Student: The target is a non-specific lipid-transfer protein from Malpighiales: MGKRVMMGFWAFGLIVLLMSSAKTVHGITCGGALIALQPCLSFLVGIDPSPDASCCQAVASINQQANTKEIRQQLCQCFKQSGSSFGVQPEKAKQIPDLCHVQVPVPIDPNVDCST

The starting nanobody is: EVQLVESGGGLVQPGGSLTLSCAASGFTVGSVIMAWYRQAPGKKRELVAGISTKGRTGYADSVKGRFTISRDNAKNSVYLQMNSLRAEDTAVYYCAALVIVLTPGGPRASYWGQGTLVTVSS

Folding the sequences together gives this model.
């Protein structure tokens, strides 16, 4: 079996802010939201039993920035398309609202309807 | 360049043991989440064990008590000790570094090794 070496880059945090792929400057982008949720990753993949404060703060911040239906739908599609490639377990993602005390979550379940 | 190189797979009898190793280069194993996944033929890749940057470990229910993940920062390596192996543990095992980065082709979540085959057969 040949070696599969993923991209030779790793970067923490700053590359997302330099991408020019954002459509507008009045909302959060898909890449920005994904990088912001990095503290949640250990919980979302099933390693940690609960999200930590950094994760919950990131979720709350994203929820505040997702302040229109259009932005929430765009983030929902982003998370739906990205979640399986990150190894996110849908059952863990569904627990985030209750565990972090967030009232209006942006869903990341790959089977969710993002028209809400 | 990020590389993850697995070793230690092979044929083992039920009840036996194997130690898988994952040597990393291009990053420090203590700075990211490290995990072992496995994929049996016709099945989806599943998490087996993981170790967080803080050193907390997590295991799939099917392997709890039998498998142990560990990290050696001095050797920049991660290990999976597999004891009491069963036929259902037969799979290709992958080492992964779980980190979100942006690339010109879009977001990437993980770096993966090539995989090492573990076969549990009598």

All structures and binding effects discussed here are predicted, not measured.

Does I100V damage binding? In the binder's CDR3, I100 sits against target L34, I35, Q38 and F86, with a backbone hydrogen bond to Q38.

Tutor: It doesn't; predicted binding is stable, so the start remains the incumbent, our best design so far. The pose shifts and the hydrogen bond goes, but valine touches the same residues, which may be enough.

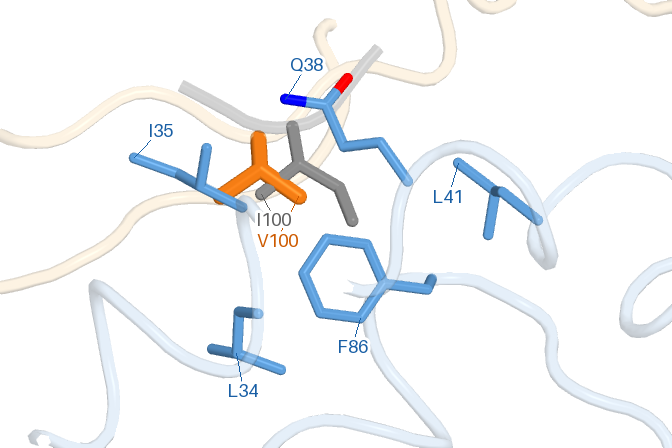
I100V near target L34, I35, Q38 and F86, with the old side chain gray, the new one orange and target residues blue. Dashes in these pictures mark polar contacts in a single prediction; only those that persist from model to model count as bonds in the text.

Student: True or false: Y111H would outperform the incumbent. This CDR3 tyrosine has no lasting target contact.

Tutor: False, the two are predicted to tie. The pose moves, but histidine finds no steady partner either, so the position probably contributes little.

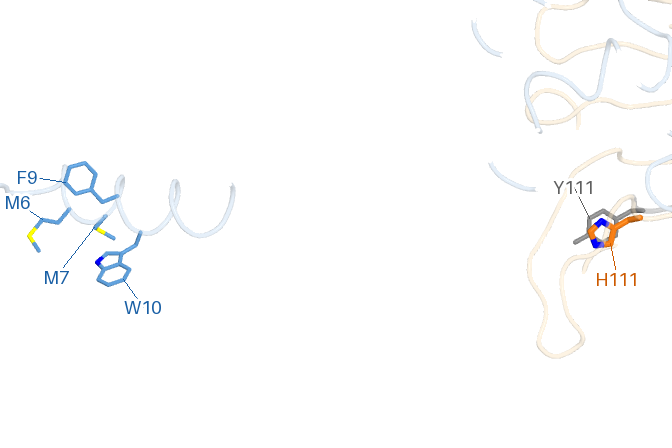
Y111H with target M6, M7, F9 and W10.

Student: What does L102V do to complex formation? The CDR3 leucine rests on target G31.

Tutor: It is predicted to leave it unaffected. In a shifted pose, valine meets target I35 instead, perhaps trading one small nonpolar contact for another.

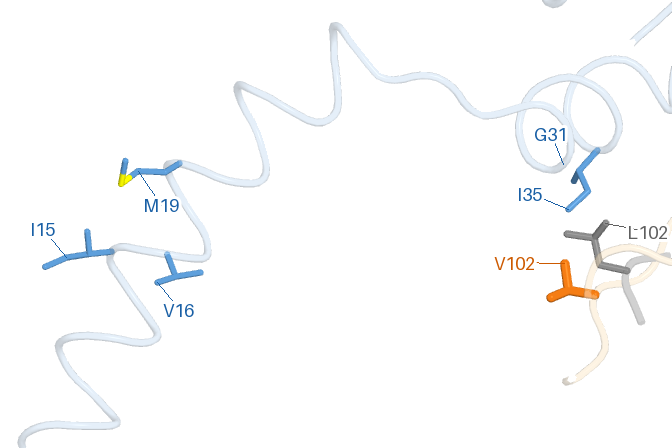
L102V with target M19, G31 and I35.

Student: Is L102R/A109L beneficial, detrimental or neutral? These CDR3 residues touch target G31 and F86, respectively.

Tutor: Neutral, by prediction. The pose changes: R102 meets target I35, L109 spans target S82, S85 and F86, and binder S110 reaches F86 too. Binder P107 loses target L34, so gains and losses may cancel.

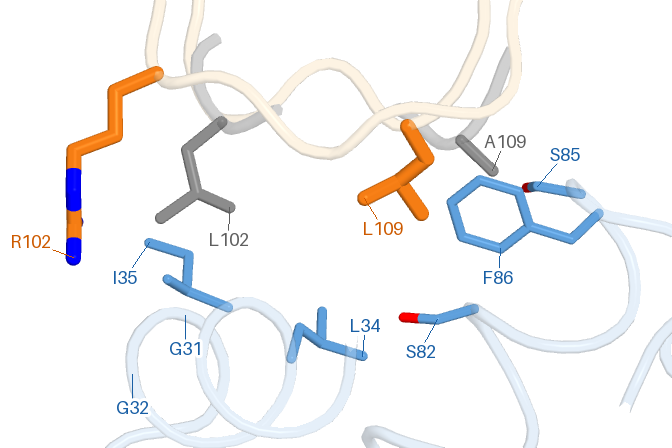
L102R/A109L with target G31, I35, S82, S85 and F86.

Student: Suppose V99F/P104W were introduced into CDR3. V99 grazes target Q38 and L41, while P104 has no steady contact.

Tutor: Probably little predicted change at all. Although the pose shifts, F99 only grazes the same pair and W104 finds no regular partner. Aromatic bulk seems to add little unless it settles against the target.

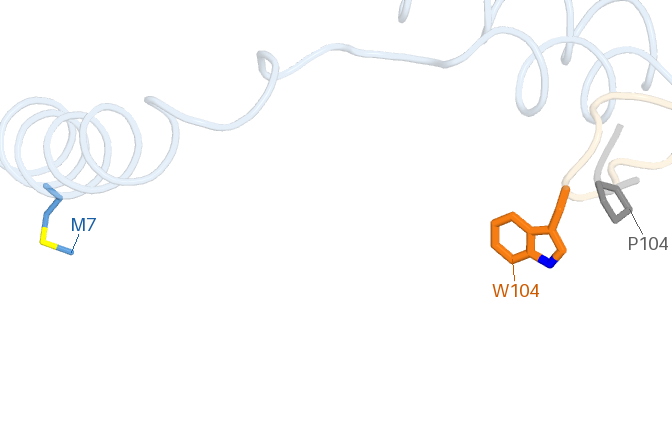
P104W with target M7.

Student: Is binding preserved with S110G? This CDR3 serine makes no consistent target contact.

Tutor: Preserved and improved, the predictions say, so this variant becomes the incumbent. Glycine only brushes target F86, but the pose shifts, bringing binder Y37 and L98 against F86 and binder L47 against target V45. Glycine's small size or backbone freedom may let these neighbors settle onto the hydrophobic surface.

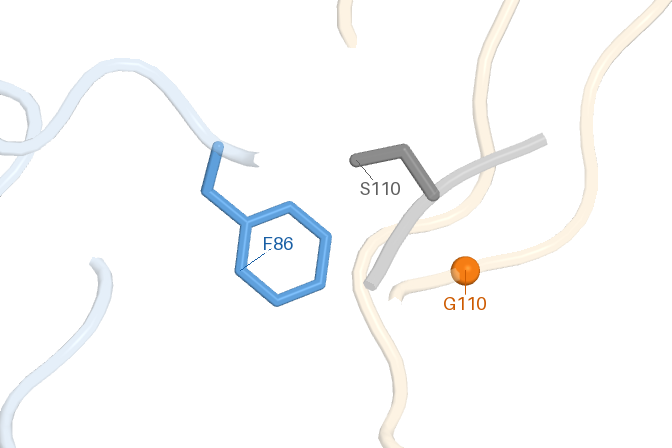
S110G with target F86.

Student: On that background, does A109L damage binding? The alanine leans on target F86.

Tutor: It doesn't; computed binding is stable, and the incumbent stays. Leucine still touches F86, but binder Y37 and L98 lose their hold there, including Y37's hydrogen bond to its backbone. The larger side chain may merely replace what its neighbors supplied.

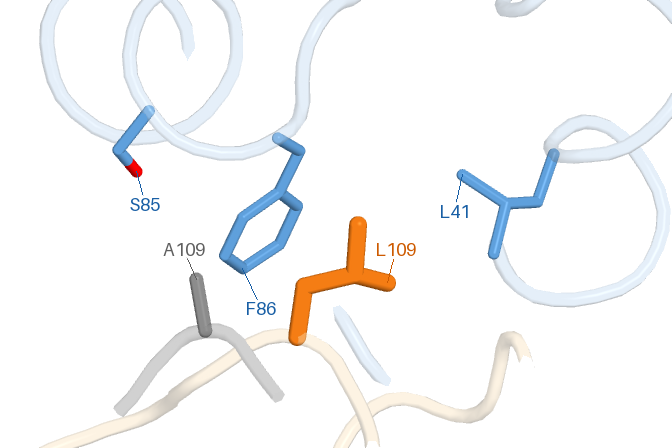
A109L with target L41, S85 and F86.

Student: True or false: G110L, replacing the glycine that brushes target F86, would outperform the incumbent.

Tutor: False, it is predicted to underperform. Leucine only skims target S85 and F86, and the contacts that binder Y37, L47 and L98 gained with glycine disappear. Bulk here probably prevents that close fit.

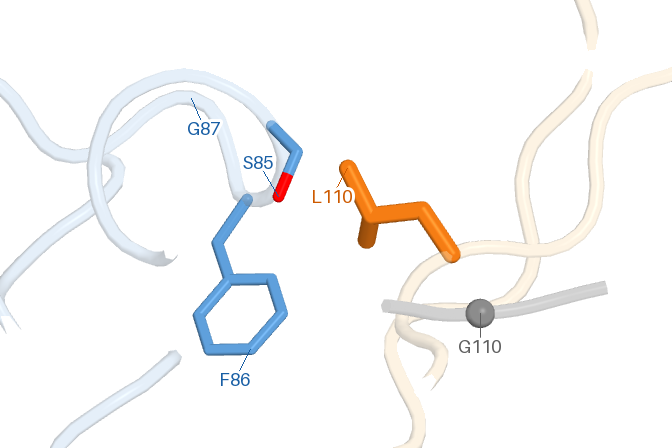
G110L with target S85, F86 and G87.

Student: How does G58Y affect complex formation? This CDR2 glycine lightly touches target G46 and I47.

Tutor: Complex formation is predicted to be disfavored. Tyrosine lies more fully against both residues, so the contacts don't explain the loss. The binder may need glycine's compactness or flexibility here.

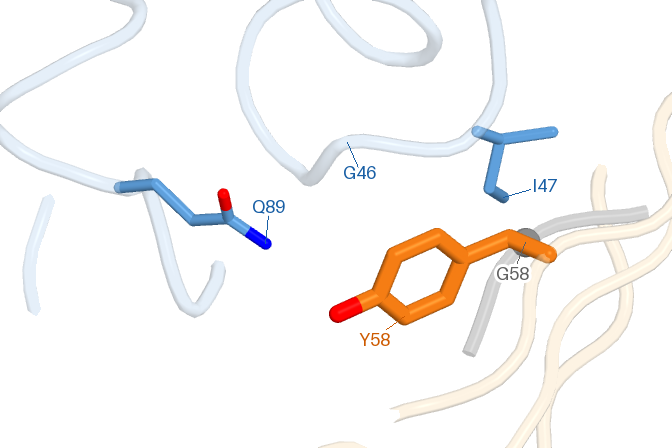
G58Y with target G46, I47 and Q89.

Student: Choose a label for L98F/A109V: beneficial, detrimental or neutral. In CDR3, L98 contacts target L41 and F86, and A109 contacts F86.

Tutor: Detrimental, in the predictions. F98 adds target V45, and V109 adds target L34 and S82. However, binder Y37 loses target F86, binder L47 loses V45, and binder I100 loses its hydrogen bond to target Q38. The larger residues may displace their neighbors, though neither swap can be blamed alone.

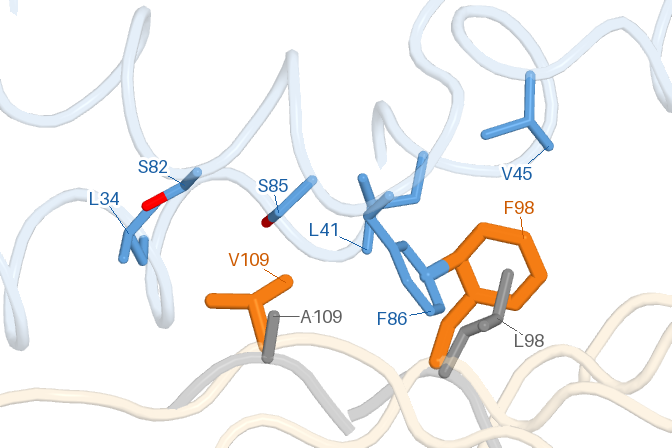
L98F/A109V with target L34, L41, V45, S82 and F86.

Student: What would happen with L102F/A109V? In the incumbent, L102 lies against target G31 and I35, and A109 against target F86.

Tutor: Binding would be expected to weaken. Both positions keep their partners, so the contacts offer no explanation. A109V appears in this loss and the previous one, but no variant isolates it.

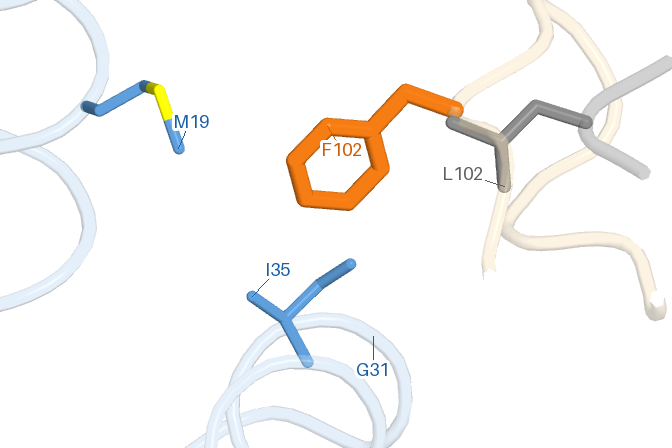
L102F with target M19, G31 and I35.

Student: Is binding preserved with G58P, at the CDR2 glycine grazing target G46 and I47?

Tutor: No, predicted binding is greatly reduced. Proline rests on I47 and binder L98 gains a backbone hydrogen bond to target Q38, but binder L47 loses target V45. As with tyrosine, losing glycine's compactness or flexibility may matter, and proline restricts the backbone more severely.

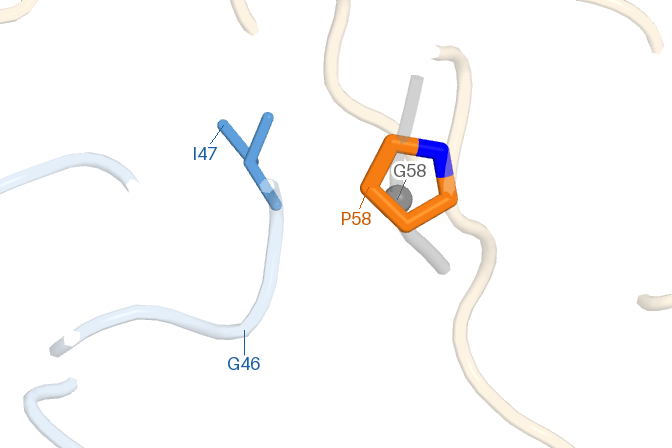
G58P with target G46 and I47.

Student: Assess whether I33W damages binding. This CDR1 isoleucine nestles against target L41 and S42.

Tutor: It does; modelled binding suffers badly. In a shifted pose, tryptophan keeps S42 but trades L41 for target I47, which binder L47 also reaches. Binder R56 loses target P49, and binder I100 loses its hydrogen bond to target Q38. The ring is probably too large for isoleucine's place against the helix.

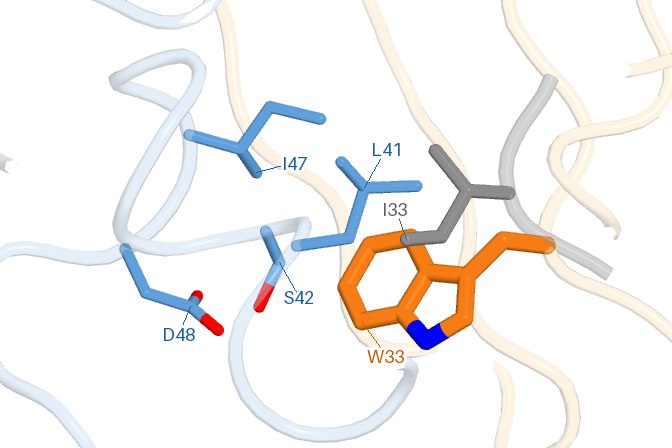
I33W with target L41, S42, I47 and D48.

Student: True or false: I33P/G110E would beat the incumbent. I33 contacts target L41 and S42, and G110 brushes target F86.

Tutor: False, it is expected to underperform. P33 only grazes target Q38 and S42, and E110 skims target S85 and F86. Binder L98 gains a backbone hydrogen bond to Q38 but leaves F86, while binder I100 stops resting against Q38. Either thinner packing at 33 or bulk and charge at 110 could be responsible.

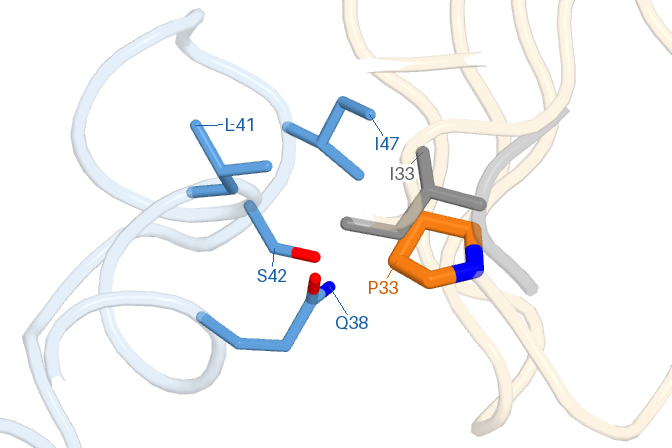
I33P with target Q38, L41, S42 and I47.

Student: Predict the effect of S52Y/T57Y on complex formation. Both CDR2 residues make glancing contact with target I47.

Tutor: Complex formation is predicted to be strongly disfavored. Y52 presses against target S42, I47 and D48, Y57 still hardly reaches I47, and binder R56 loses target P49. Crowding beside this target loop is plausible, but the two swaps' shares can't be separated.

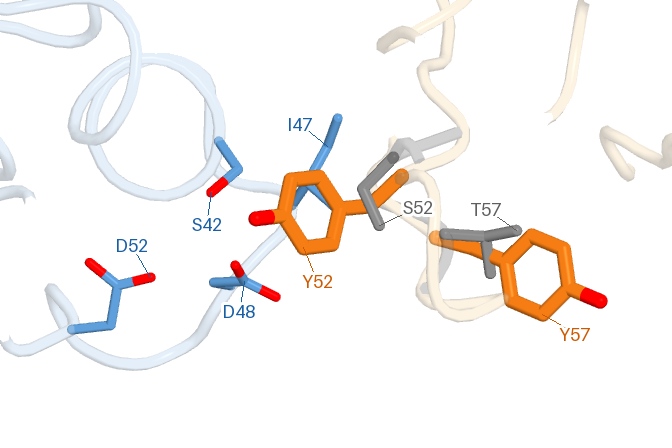
S52Y/T57Y with target S42, I47, D48 and D52.

Student: Is P107I beneficial, detrimental or neutral? This CDR3 proline sits on target G31 and L34.

Tutor: Beneficial, by prediction, so it joins S110G in the incumbent. Isoleucine keeps both contacts and adds target C30, although binder R56 loses target P49. A branched nonpolar side chain may cover this patch better, or removing proline may relax the loop.

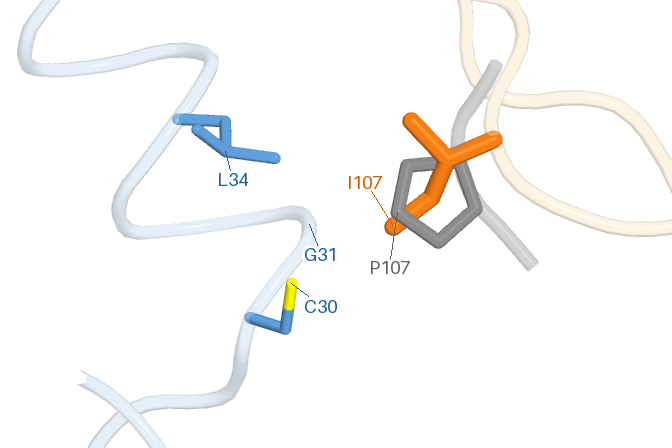
P107I with target C30, G31 and L34.

Student: Suppose G110L were introduced now, with the glycine still just touching target F86.

Tutor: Predicted binding would weaken sharply. Leucine only grazes target S85. Binder I100 gains target L41, but binder L98 loses F86 and binder I107 loses target C30 and L34. Bulk at 110 again appears to unseat other residues.

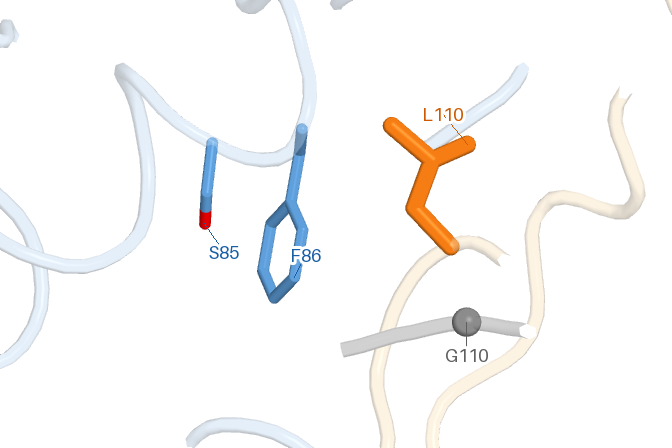
G110L with target S85 and F86.

Student: Is binding preserved with R56N/A109L? R56 in CDR2 lies against target D48 and forms a salt bridge with it, while A109 touches target F86.

Tutor: Preserved and improved in the predictions, so both swaps enter the incumbent. N56 stays against D48 with a hydrogen bond, and binder S52 forms another to it. L109 covers target S82 and F86, and binder W112 also reaches F86. These gains apparently outweigh the lost salt bridge, binder L102 leaving target I35, and binder I107 leaving target C30 and L34. A109L alone was neutral on an earlier background, so neither swap gets sole credit.

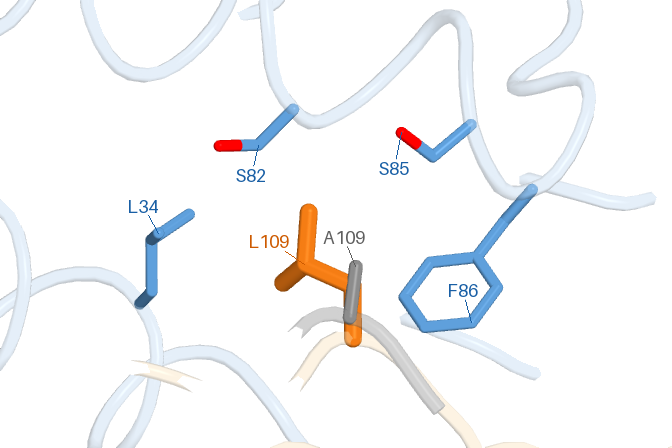
A109L with target L34, S82, S85 and F86.

Student: Does L98D damage binding? This CDR3 leucine rests against target F86.

Tutor: It does; predicted binding suffers severely. Aspartate still touches F86, but binder W112 no longer does. Placing a negative charge against a hydrophobic surface probably strips away its water without supplying a polar partner.

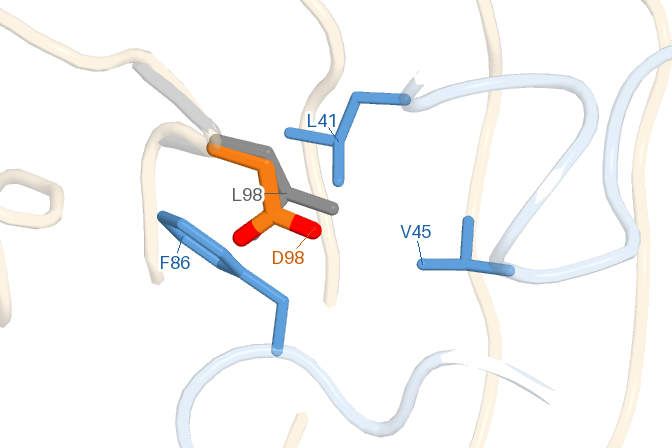
L98D with target L41, V45 and F86.

Student: Which design is best overall?

Tutor: The one carrying R56N/P107I/A109L/S110G. It is predicted to bind far better than the start, with a confidently modelled interface.

Its sequence is: EVQLVESGGGLVQPGGSLTLSCAASGFTVGSVIMAWYRQAPGKKRELVAGISTKGNTGYADSVKGRFTISRDNAKNSVYLQMNSLRAEDTAVYYCAALVIVLTPGGIRLGYWGQGTLVTVSS

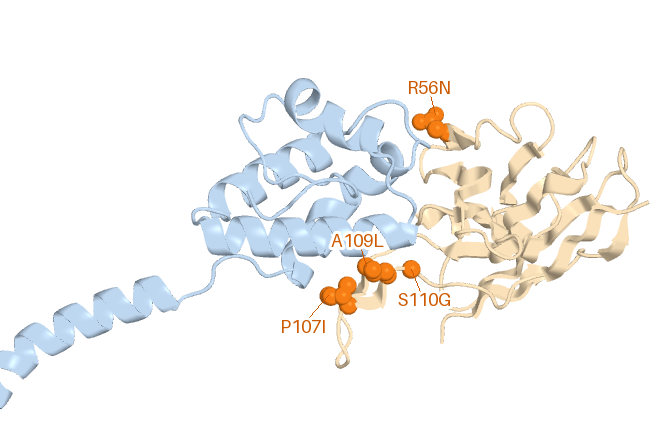
The whole final complex, with the target pale blue, the binder pale orange and side chains that differ from the start as orange spheres.

Student: What does this target want from a binder?

Tutor: The predictions favor closely fitted nonpolar side chains along its helices. Target F86 is central, surrounded by binder Y37, L98, I100, L109 and W112. Binder I100 also covers target L34, I35 and Q38, and valine serves about as well there. Isoleucine suits binder position 33, against target L41 and S42, and position 107, against target G31. The framework helps too: its L47 meets target V45, while its Y37 and R45 hydrogen-bond to the backbone of target F86 and S85, respectively.

At the target's acidic loop, the favored design is polar: binder S52 and N56 hydrogen-bond to target D48, and binder K54 forms a salt bridge with target D52.

The predictions also favor glycine at binder positions 58 and 110. They argue against aspartate at 98, tryptophan at 33, paired tyrosines at 52 and 57, and valine at 109 combined with phenylalanine at 98 or 102. A larger side chain can touch more of this target and still lower predicted binding, so judge each swap by what its neighbors keep as well.